# Recognition of a Micromonospora DUF600 protein by a minibinder

The surface covered by the binder on this target, a DUF600 family protein from Micromonospora, comprised an exposed β-strand edge, an acidic helix beside it, and several aromatic side chains. The 73-residue minibinder laid its third strand along that edge, with its second strand and its helix on either side.

Target sequence: MRGAVVPDGRDSDIITRIGQILLSVLPDNAETIIANGETDVDYANASLELRGPDGKAFYFSWDDNPDEAVDEITDLLIDLRQVMIDDGGDPWYGFTMAVQRDGAFEVDFSYEPPAD

Starting binder sequence: NVEVTIKKIEGVPLPGGLIRYYFFFILDDDGVKHEILVSLVIIPTPDALERAIKHAENNLEKIKENYIRSKAQ

Folding the sequences together gives this model.
């Protein structure tokens, strides 16, 4: 069967929370904020990327980085992956979520295992 | 010419026996510098630092690739 049945809303709730976090830290000089994540059974990582109106990448400086937001997103990715597996999905290893200032978003999962 | 280097790796113990590492990168695009931070949560093993360094190297390459791709747009 193509695609999973819509689950009880736990994965949707987690994705929504990640999107809310991203909007909350989107700076005025960016049109889009992107969370990139990677996870396996024994780790998760996350980082943030910004896009200006010209589509070019830029980043928070270390001093301006919203560390607590990144930490919370990392923890949420661990939960999201497990919820989706518990619901019968295949494990994924990569996560990208792009959120625009108006709240439009795109989520992509990568099912290719990380290179050694 | 795009070069990415690791400036610093910090590790902080977390509850439940986990470790959080922060990787501090500098991306230099012909004199235009970007500071980039990656957060990693990892289950510690005796080789946890070696594993963290490997993750930092992998993230370094992904940062470089993503940045180059974004410029080609």
């Amino acid at each position: 069967m193509r695609g999973a049945v819509v689950p009880d809303g736990r994965d949707s709730d987690i994705i929504t929370r990640i999107g809310q976090i991203l909007l909350s830290v989107l700076p005025d000089n960016a049109e889009t904020i992107i969370a990139n994540g990677e996870t396996d059974v024994d780790y998760a990582n996350a980082s943030l990327e910004l896009r200006g109106p010209d589509g070019k990448a830029f980043y928070f400086s270390w001093d301006d980085n919203p560390d607590e937001a990144v930490d919370e997103i990392t923890d949420l990715l661990i939960d999201l992956r497990q919820v989706m597996i518990d619901d019968g999905g295949d494990p994924w290893y990569g996560f990208t979520m792009a959120v625009q200032r108006d709240g439009a978003f795109e989520v992509d999962f990568s099912y290719e295992p990380p290179a050694d | 010419n795009v070069e990415v280097t690791i400036k610093k790796i910090e590790g902080v113990p977390l509850p439940g026996g986990l470790i959080r590492y922060y990787f501090f990168f500098i991306l230099d695009d012909d004199g235009v510098k970007h500071e980039i931070l990656v957060s990693l949560v990892i289950i510690p093993t005796p080789d946890a630092l070696e594993r963290a360094i490997k993750h930092a190297e992998n993230n370094l390459e992904k940062i470089k690739e993503n940045y180059i791709r974004s410029k080609a747009q």

Every structure and every verdict on binding here came from computation, not from experiment. Each variant was compared with the parent sequence, meaning the best design up to that point, and substitutions were carried forward only where stated.

## E35F

Binder E35, in the third strand, lay against target S61 and W62 and hydrogen-bonded to the W62 backbone. Phenylalanine here was predicted to be neutral. The ring kept contact with W62, and although several hydrogen bonds to that residue disappeared, new contacts along the target helix may have compensated.

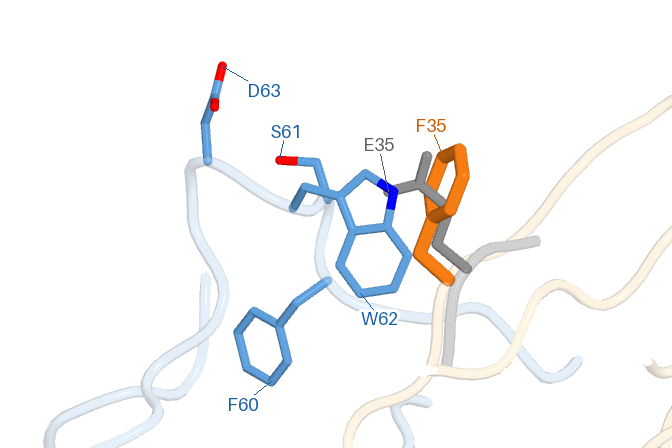
E35F beside target S61 and W62, with the old side chain gray, the new one orange and target residues blue. Each close-up shows one of several predicted models, with close polar atoms joined by dashes; a bond that most other predictions lack is treated as absent in the text.

## R20G

From the binder's second strand, R20 formed salt bridges with target D71 and D75. The glycine variant was predicted to bind about as well as the parent sequence. It retained no lasting contact at this position, suggesting that the ion pairs contributed little, as often happens where water competes for charged groups.

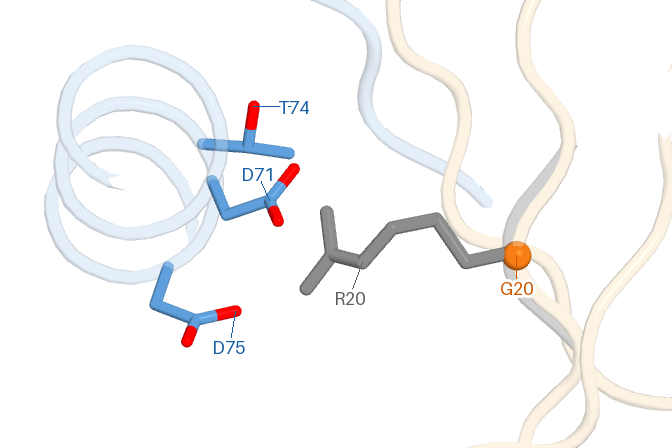
R20G with target D71, T74 and D75.

## R51K

R51 in the binder helix was paired with target D42. Exchanging it for lysine left predicted binding essentially unchanged. Lysine preserved the charge but only grazed D42, so this salt bridge also appeared dispensable.

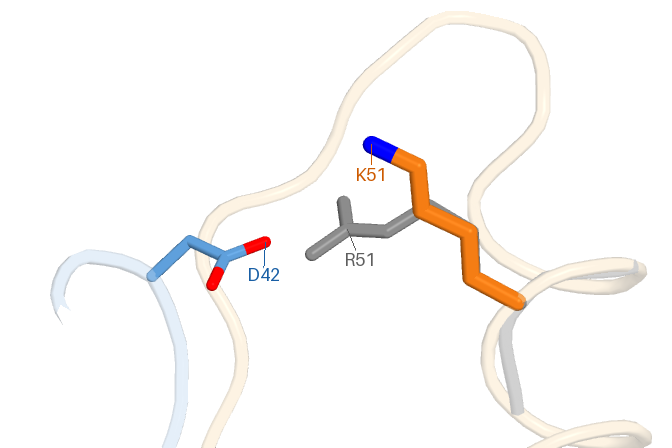
Binder substitution R51K next to target D42.

## Q73T

The binder's C-terminal residue, Q73, had no persistent partner on the target. Threonine was predicted to be neutral. It found no partner either, as might be expected of a loosely held chain end.

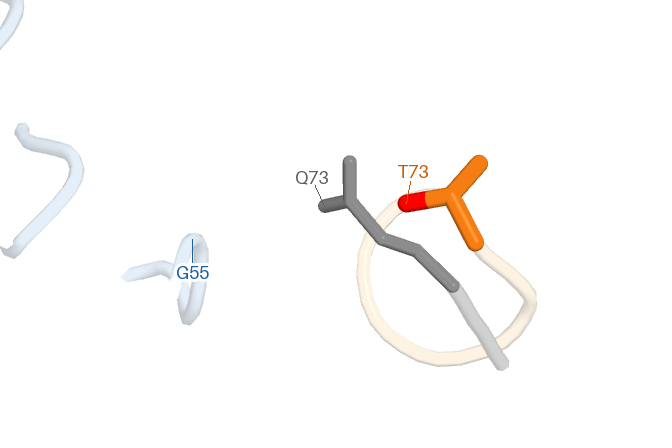
Q73T shown with target G55.

## L40K

Binder L40, in the third strand, rested on target Y43 and N45. With lysine in its place, the design was expected to be a far weaker binder. The complex could not be modelled reliably, leaving the new contacts unknown. A plausible cause was the cost of burying a charge where leucine had covered a tyrosine ring.

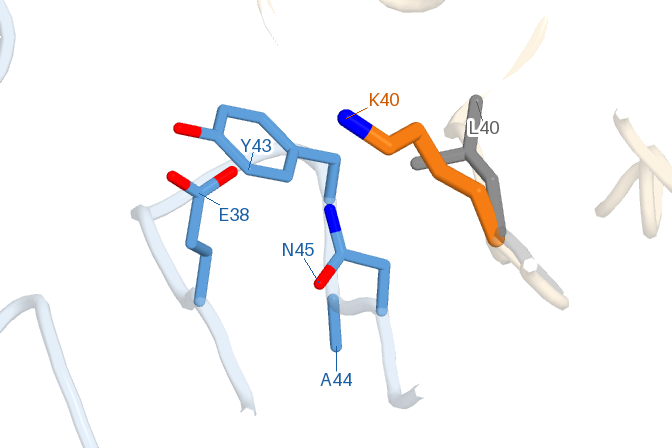
L40K with target E38, Y43, A44 and N45.

## K71Q

Near the end of the binder helix, K71 made no sustained contact with the target. The glutamine variant was predicted to bind better and became the parent sequence. Q71 settled against target K56, while binder S70 gained packing against target A57 and binder Q73 bonded to the backbone of target D54. Removing a positive charge near K56 probably let this end of the helix approach.

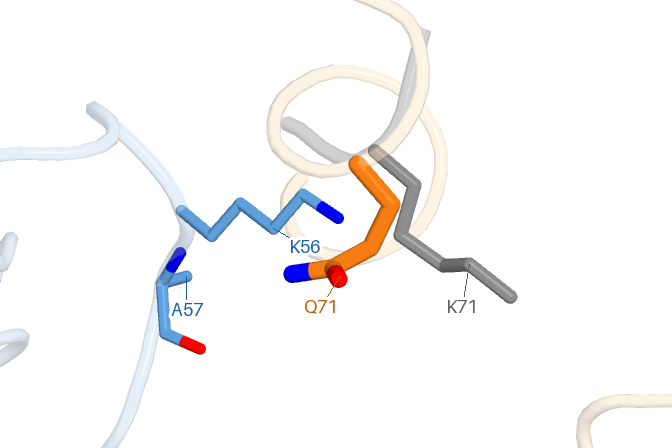
K71Q beside target K56 and A57.

## S70N

The adjacent binder residue, S70, touched target A57 and hydrogen-bonded to its backbone. Substitution by asparagine was predicted to be deleterious. N70 bonded instead to target E49 and R51, and binder N66 and Q71 also gained hydrogen bonds. The small serine may have fitted the backbone more closely, and the added polar contacts may not have repaid the cost of shedding water.

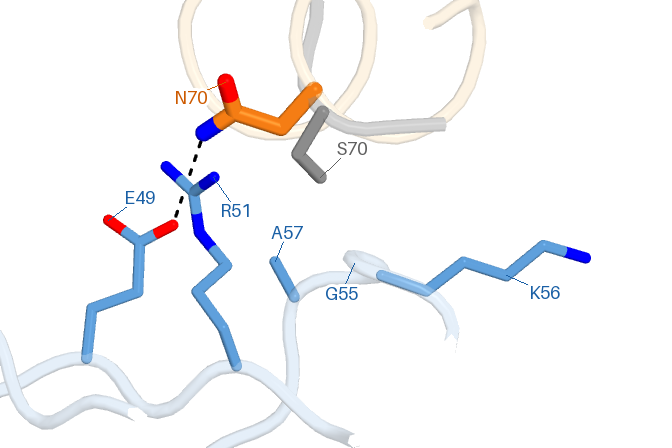
S70N among target E49, R51, K56 and A57.

## I42S+Q71K

Binder I42, in the third strand, leaned on target Y43, and Q71 in the binder helix met target K56. Changing them to serine and lysine gave a variant predicted to bind far worse. S42 still reached Y43, but K71 disengaged and binder Q73 lost its bond to target D54. The penalty exceeded the earlier benefit of K71Q, suggesting that the smaller nonpolar surface at position 42 also mattered, although I42S was not examined alone.

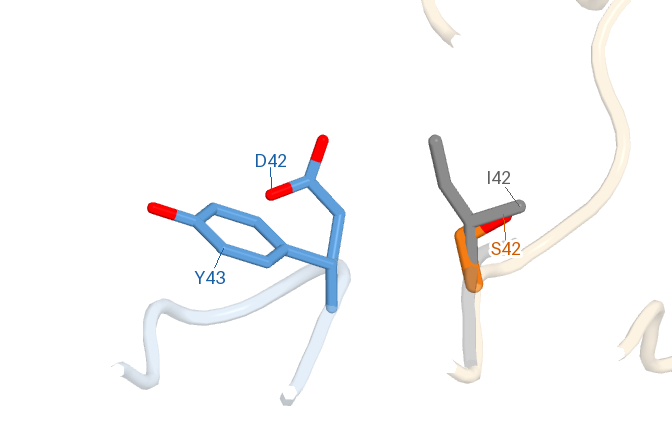
I42S with target D42 and Y43.

## I36V

In the binder's third strand, I36 contacted target Y59 and used its backbone to bond to target W62. Shortening it to valine was predicted to be neutral. Both interactions survived, though the distant bond from binder Q73 to target D54 did not. A slightly smaller branched hydrocarbon apparently served equally well.

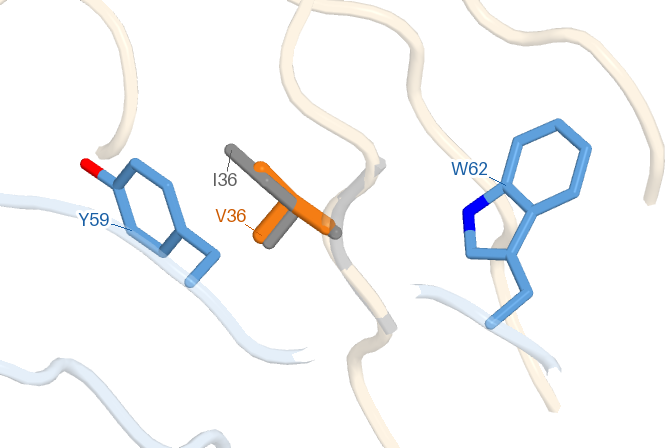
I36V with target Y59 and W62.

## N59F

N59, in the binder helix, only brushed target E38 and N45. The phenylalanine variant was expected to be a much stronger binder and was adopted as the parent sequence. Its ring spread over target N36, G37, E38, N45, A46 and S47. Amid other gains and losses, the backbone of binder L37 acquired a hydrogen bond to target S47. The ring probably filled a gap above two target strands, where glycine left room. Even polar residues can offer a broad surface for aromatic packing.

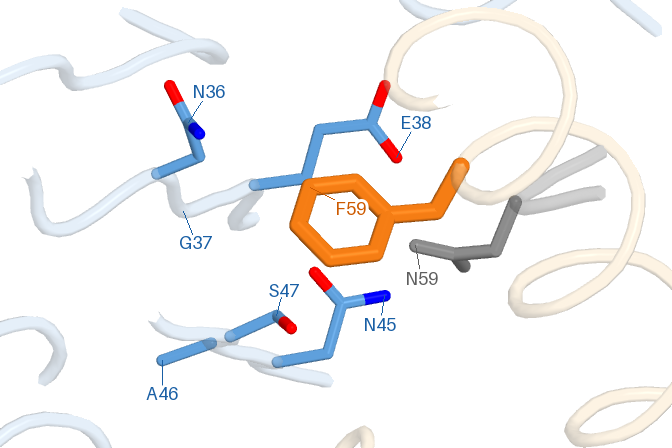
N59F over target N36, G37, E38, N45, A46 and S47.

## K62Y

About one helical turn further on, binder K62 lay against target E38 in a salt bridge. Tyrosine made no appreciable difference to predicted binding. It touched target N36 and hydrogen-bonded to target T96, apparently trading one set of contacts for another of similar value.

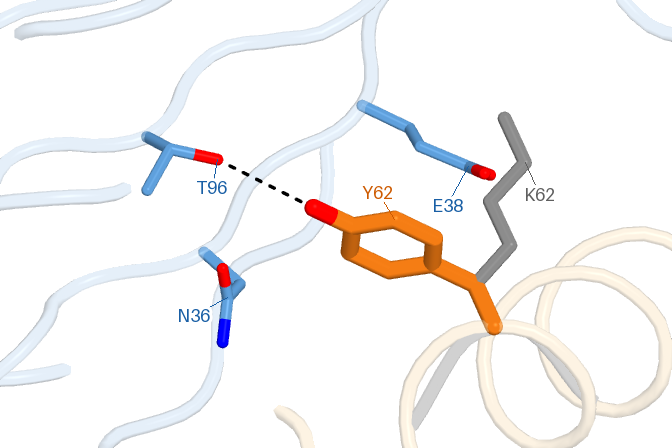
K62Y with target N36, E38 and T96.

## I26M

I26, in the second strand, was among the binder residues surrounding target W62. The methionine variant was predicted to bind much like the parent sequence. M26 maintained that contact, and the backbone of binder F25 bonded to W62, while binder K62 lost its salt bridge. Either nonpolar side chain seemed adequate beside the indole ring.

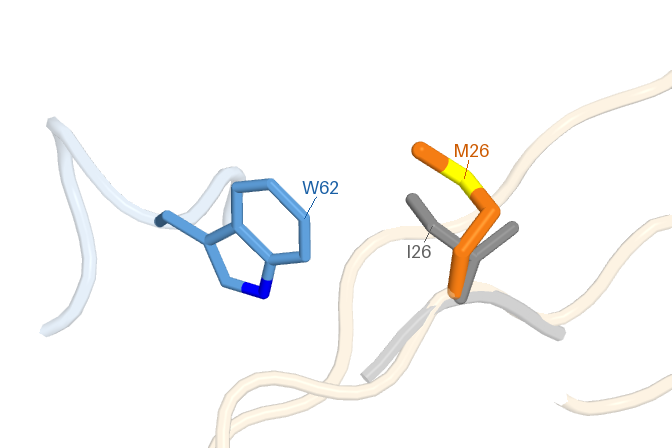
I26M against target W62.

## I36K

Binder I36, with its side chain on target Y59 and its backbone bonded to target W62, was next replaced by lysine. This substitution was predicted to be strongly deleterious. K36 nevertheless kept both interactions and added hydrogen bonds to target S47 and the L48 backbone. Since valine had been tolerated, the likely problem was a charge in a sheltered site, poorly compensated by neutral partners.

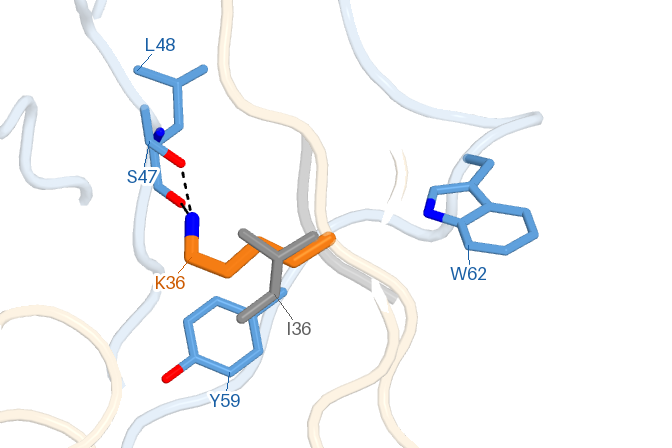
I36K among target S47, L48, Y59 and W62.

## F59Q

F59 of the binder helix covered target N36 to E38 and N45 to S47. With glutamine there, the design was predicted to bind worse. Q59 made a hydrogen bond to N45, and binder L37 lost its contacts with target S47 and D67. A localized polar interaction seemed a poor replacement for the ring's broad coverage.

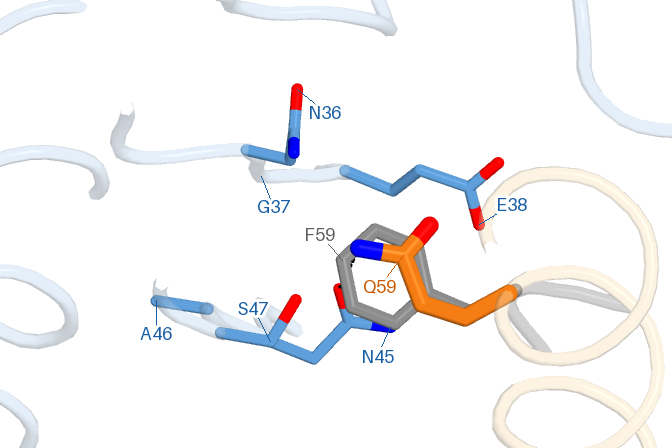
F59Q above target N36 to E38 and N45 to S47.

## S39M+F59N

Binder S39, in the third strand, paired its backbone with target A46, touched target V70 and hydrogen-bonded to target D71. It became methionine, while binder F59, lying across the target sheet, reverted to asparagine. The result was expected to be a far weaker binder. M39 kept the backbone pairing and contacted target D67, V70 and D71, but neither it nor binder Y22 hydrogen-bonded to D71. Binder N59 scarcely reached target N45. Loss of the ring could alone have explained the decline, leaving methionine's share unresolved.

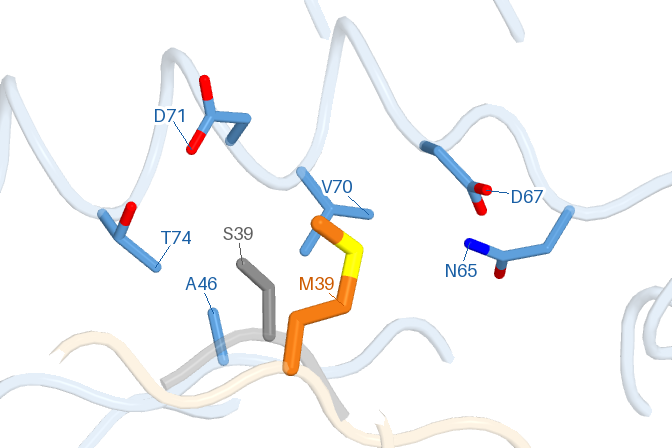
S39M with target A46, D67, V70 and D71.

## V41R

In the third strand, binder V41 shared backbone hydrogen bonding with target A44 and touched target I78. Arginine was predicted to be neutral. It preserved both interactions and added a salt bridge to target D75. Its aliphatic stem probably stood in for valine, while the ion pair brought little net benefit.

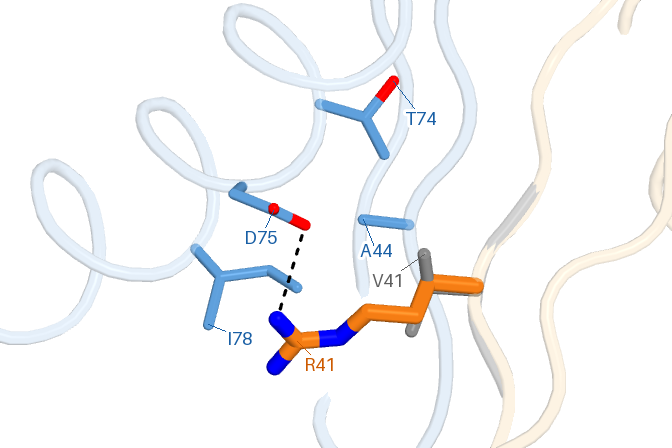
V41R beside target A44, D75 and I78.

## E35F+S39M

These substitutions altered binder E35, which met target S61 and W62, and binder S39, which met target A46, V70 and D71. Together they were predicted to be deleterious. F35 lay on W62, and M39 kept its backbone pairing while contacting target V70, D71 and T74, but hydrogen bonds to W62 and D71 were lost. E35F had been neutral in an earlier parent sequence, so suspicion fell on the bulky methionine, although a joint effect remained possible.

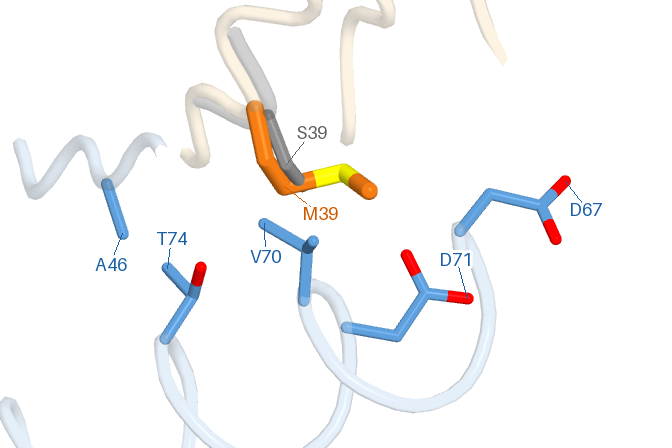
S39M near target A46, V70, D71 and T74.

## F59S

The ring of binder F59, spanning the target strands around G37 and A46, was replaced by serine. This variant was predicted to bind much worse. S59 made only glancing contact with target N45, and binder L37 again lost its hold on target S47 and D67. Serine and asparagine both fared worse than the longer glutamine, consistent with a need to reach and cover the sheet.

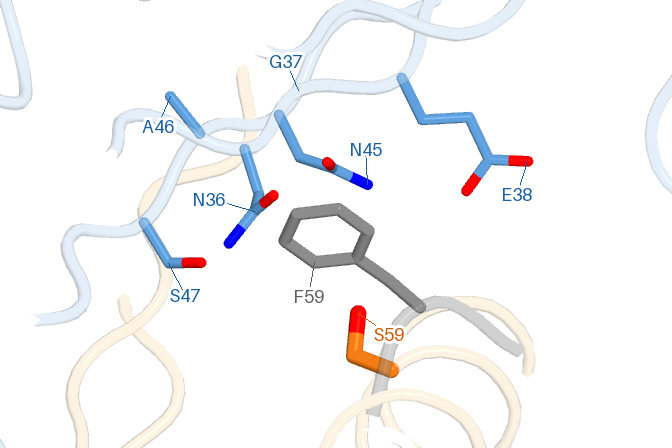
F59S with target N36 to E38 and N45 to S47.

## F25A+L37F

Binder F25, in the second strand, hardly touched target W62. Binder L37, in the third, lay against target N65 and D67 and bonded through its backbone to target S47. Changing them to alanine and phenylalanine, respectively, was predicted to be beneficial, and both substitutions were kept. A25 remained marginal, F37 retained leucine's contacts and extended to target V70, and binder I63 gained contact with target Y59. The new ring may have filled space beside the target helix, perhaps with room provided by alanine, but neither substitution was examined separately.

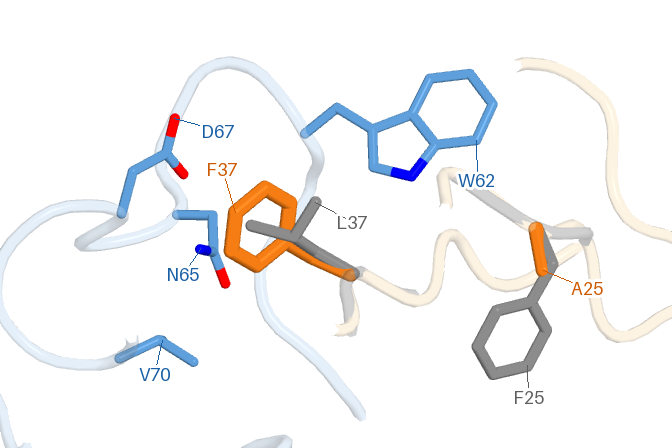
F25A+L37F with target W62, N65, D67 and V70.

## F25A+L37F+N59F+K71Q

The best design of the series carried these four substitutions and was predicted to bind far better than the starting sequence, with a confidently modelled interface.

Final binder sequence: NVEVTIKKIEGVPLPGGLIRYYFFAILDDDGVKHEIFVSLVIIPTPDALERAIKHAENFLEKIKENYIRSQAQ

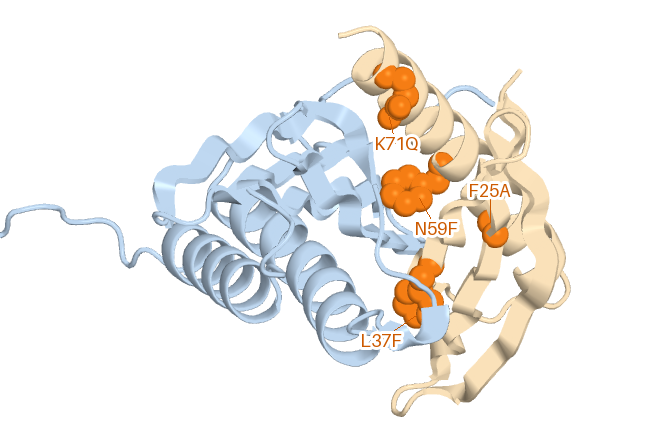
The whole final complex, with the target pale blue, the binder pale orange and side chains that differ from the start as orange spheres.

The predictions favored a binder whose backbone at positions 39, 41 and 43 paired with target A46, A44 and D42, flanked by nonpolar side chains. Phenylalanine at binder position 59, covering the target sheet, gave the clearest benefit. Isoleucine or valine at position 36 suited target Y59, while leucine at 40 and probably isoleucine at 42 suited target Y43. Phenylalanine at 37 was favored together with alanine at 25, and either isoleucine or methionine at 26 served beside target W62. Uncharged polar residues were preferred at the end of the binder helix, serine at 70 and glutamine at 71, and less certainly at 39, where serine bonded to target D71.

Individual salt bridges from binder positions 20, 41, 51 and 62 made little predicted difference, and extra hydrogen bonds did not guarantee improvement. The predictions argued against lysine at 36, 40 or 71, asparagine at 70, a smaller polar residue in place of the ring at 59 and, tentatively, added bulk at 39.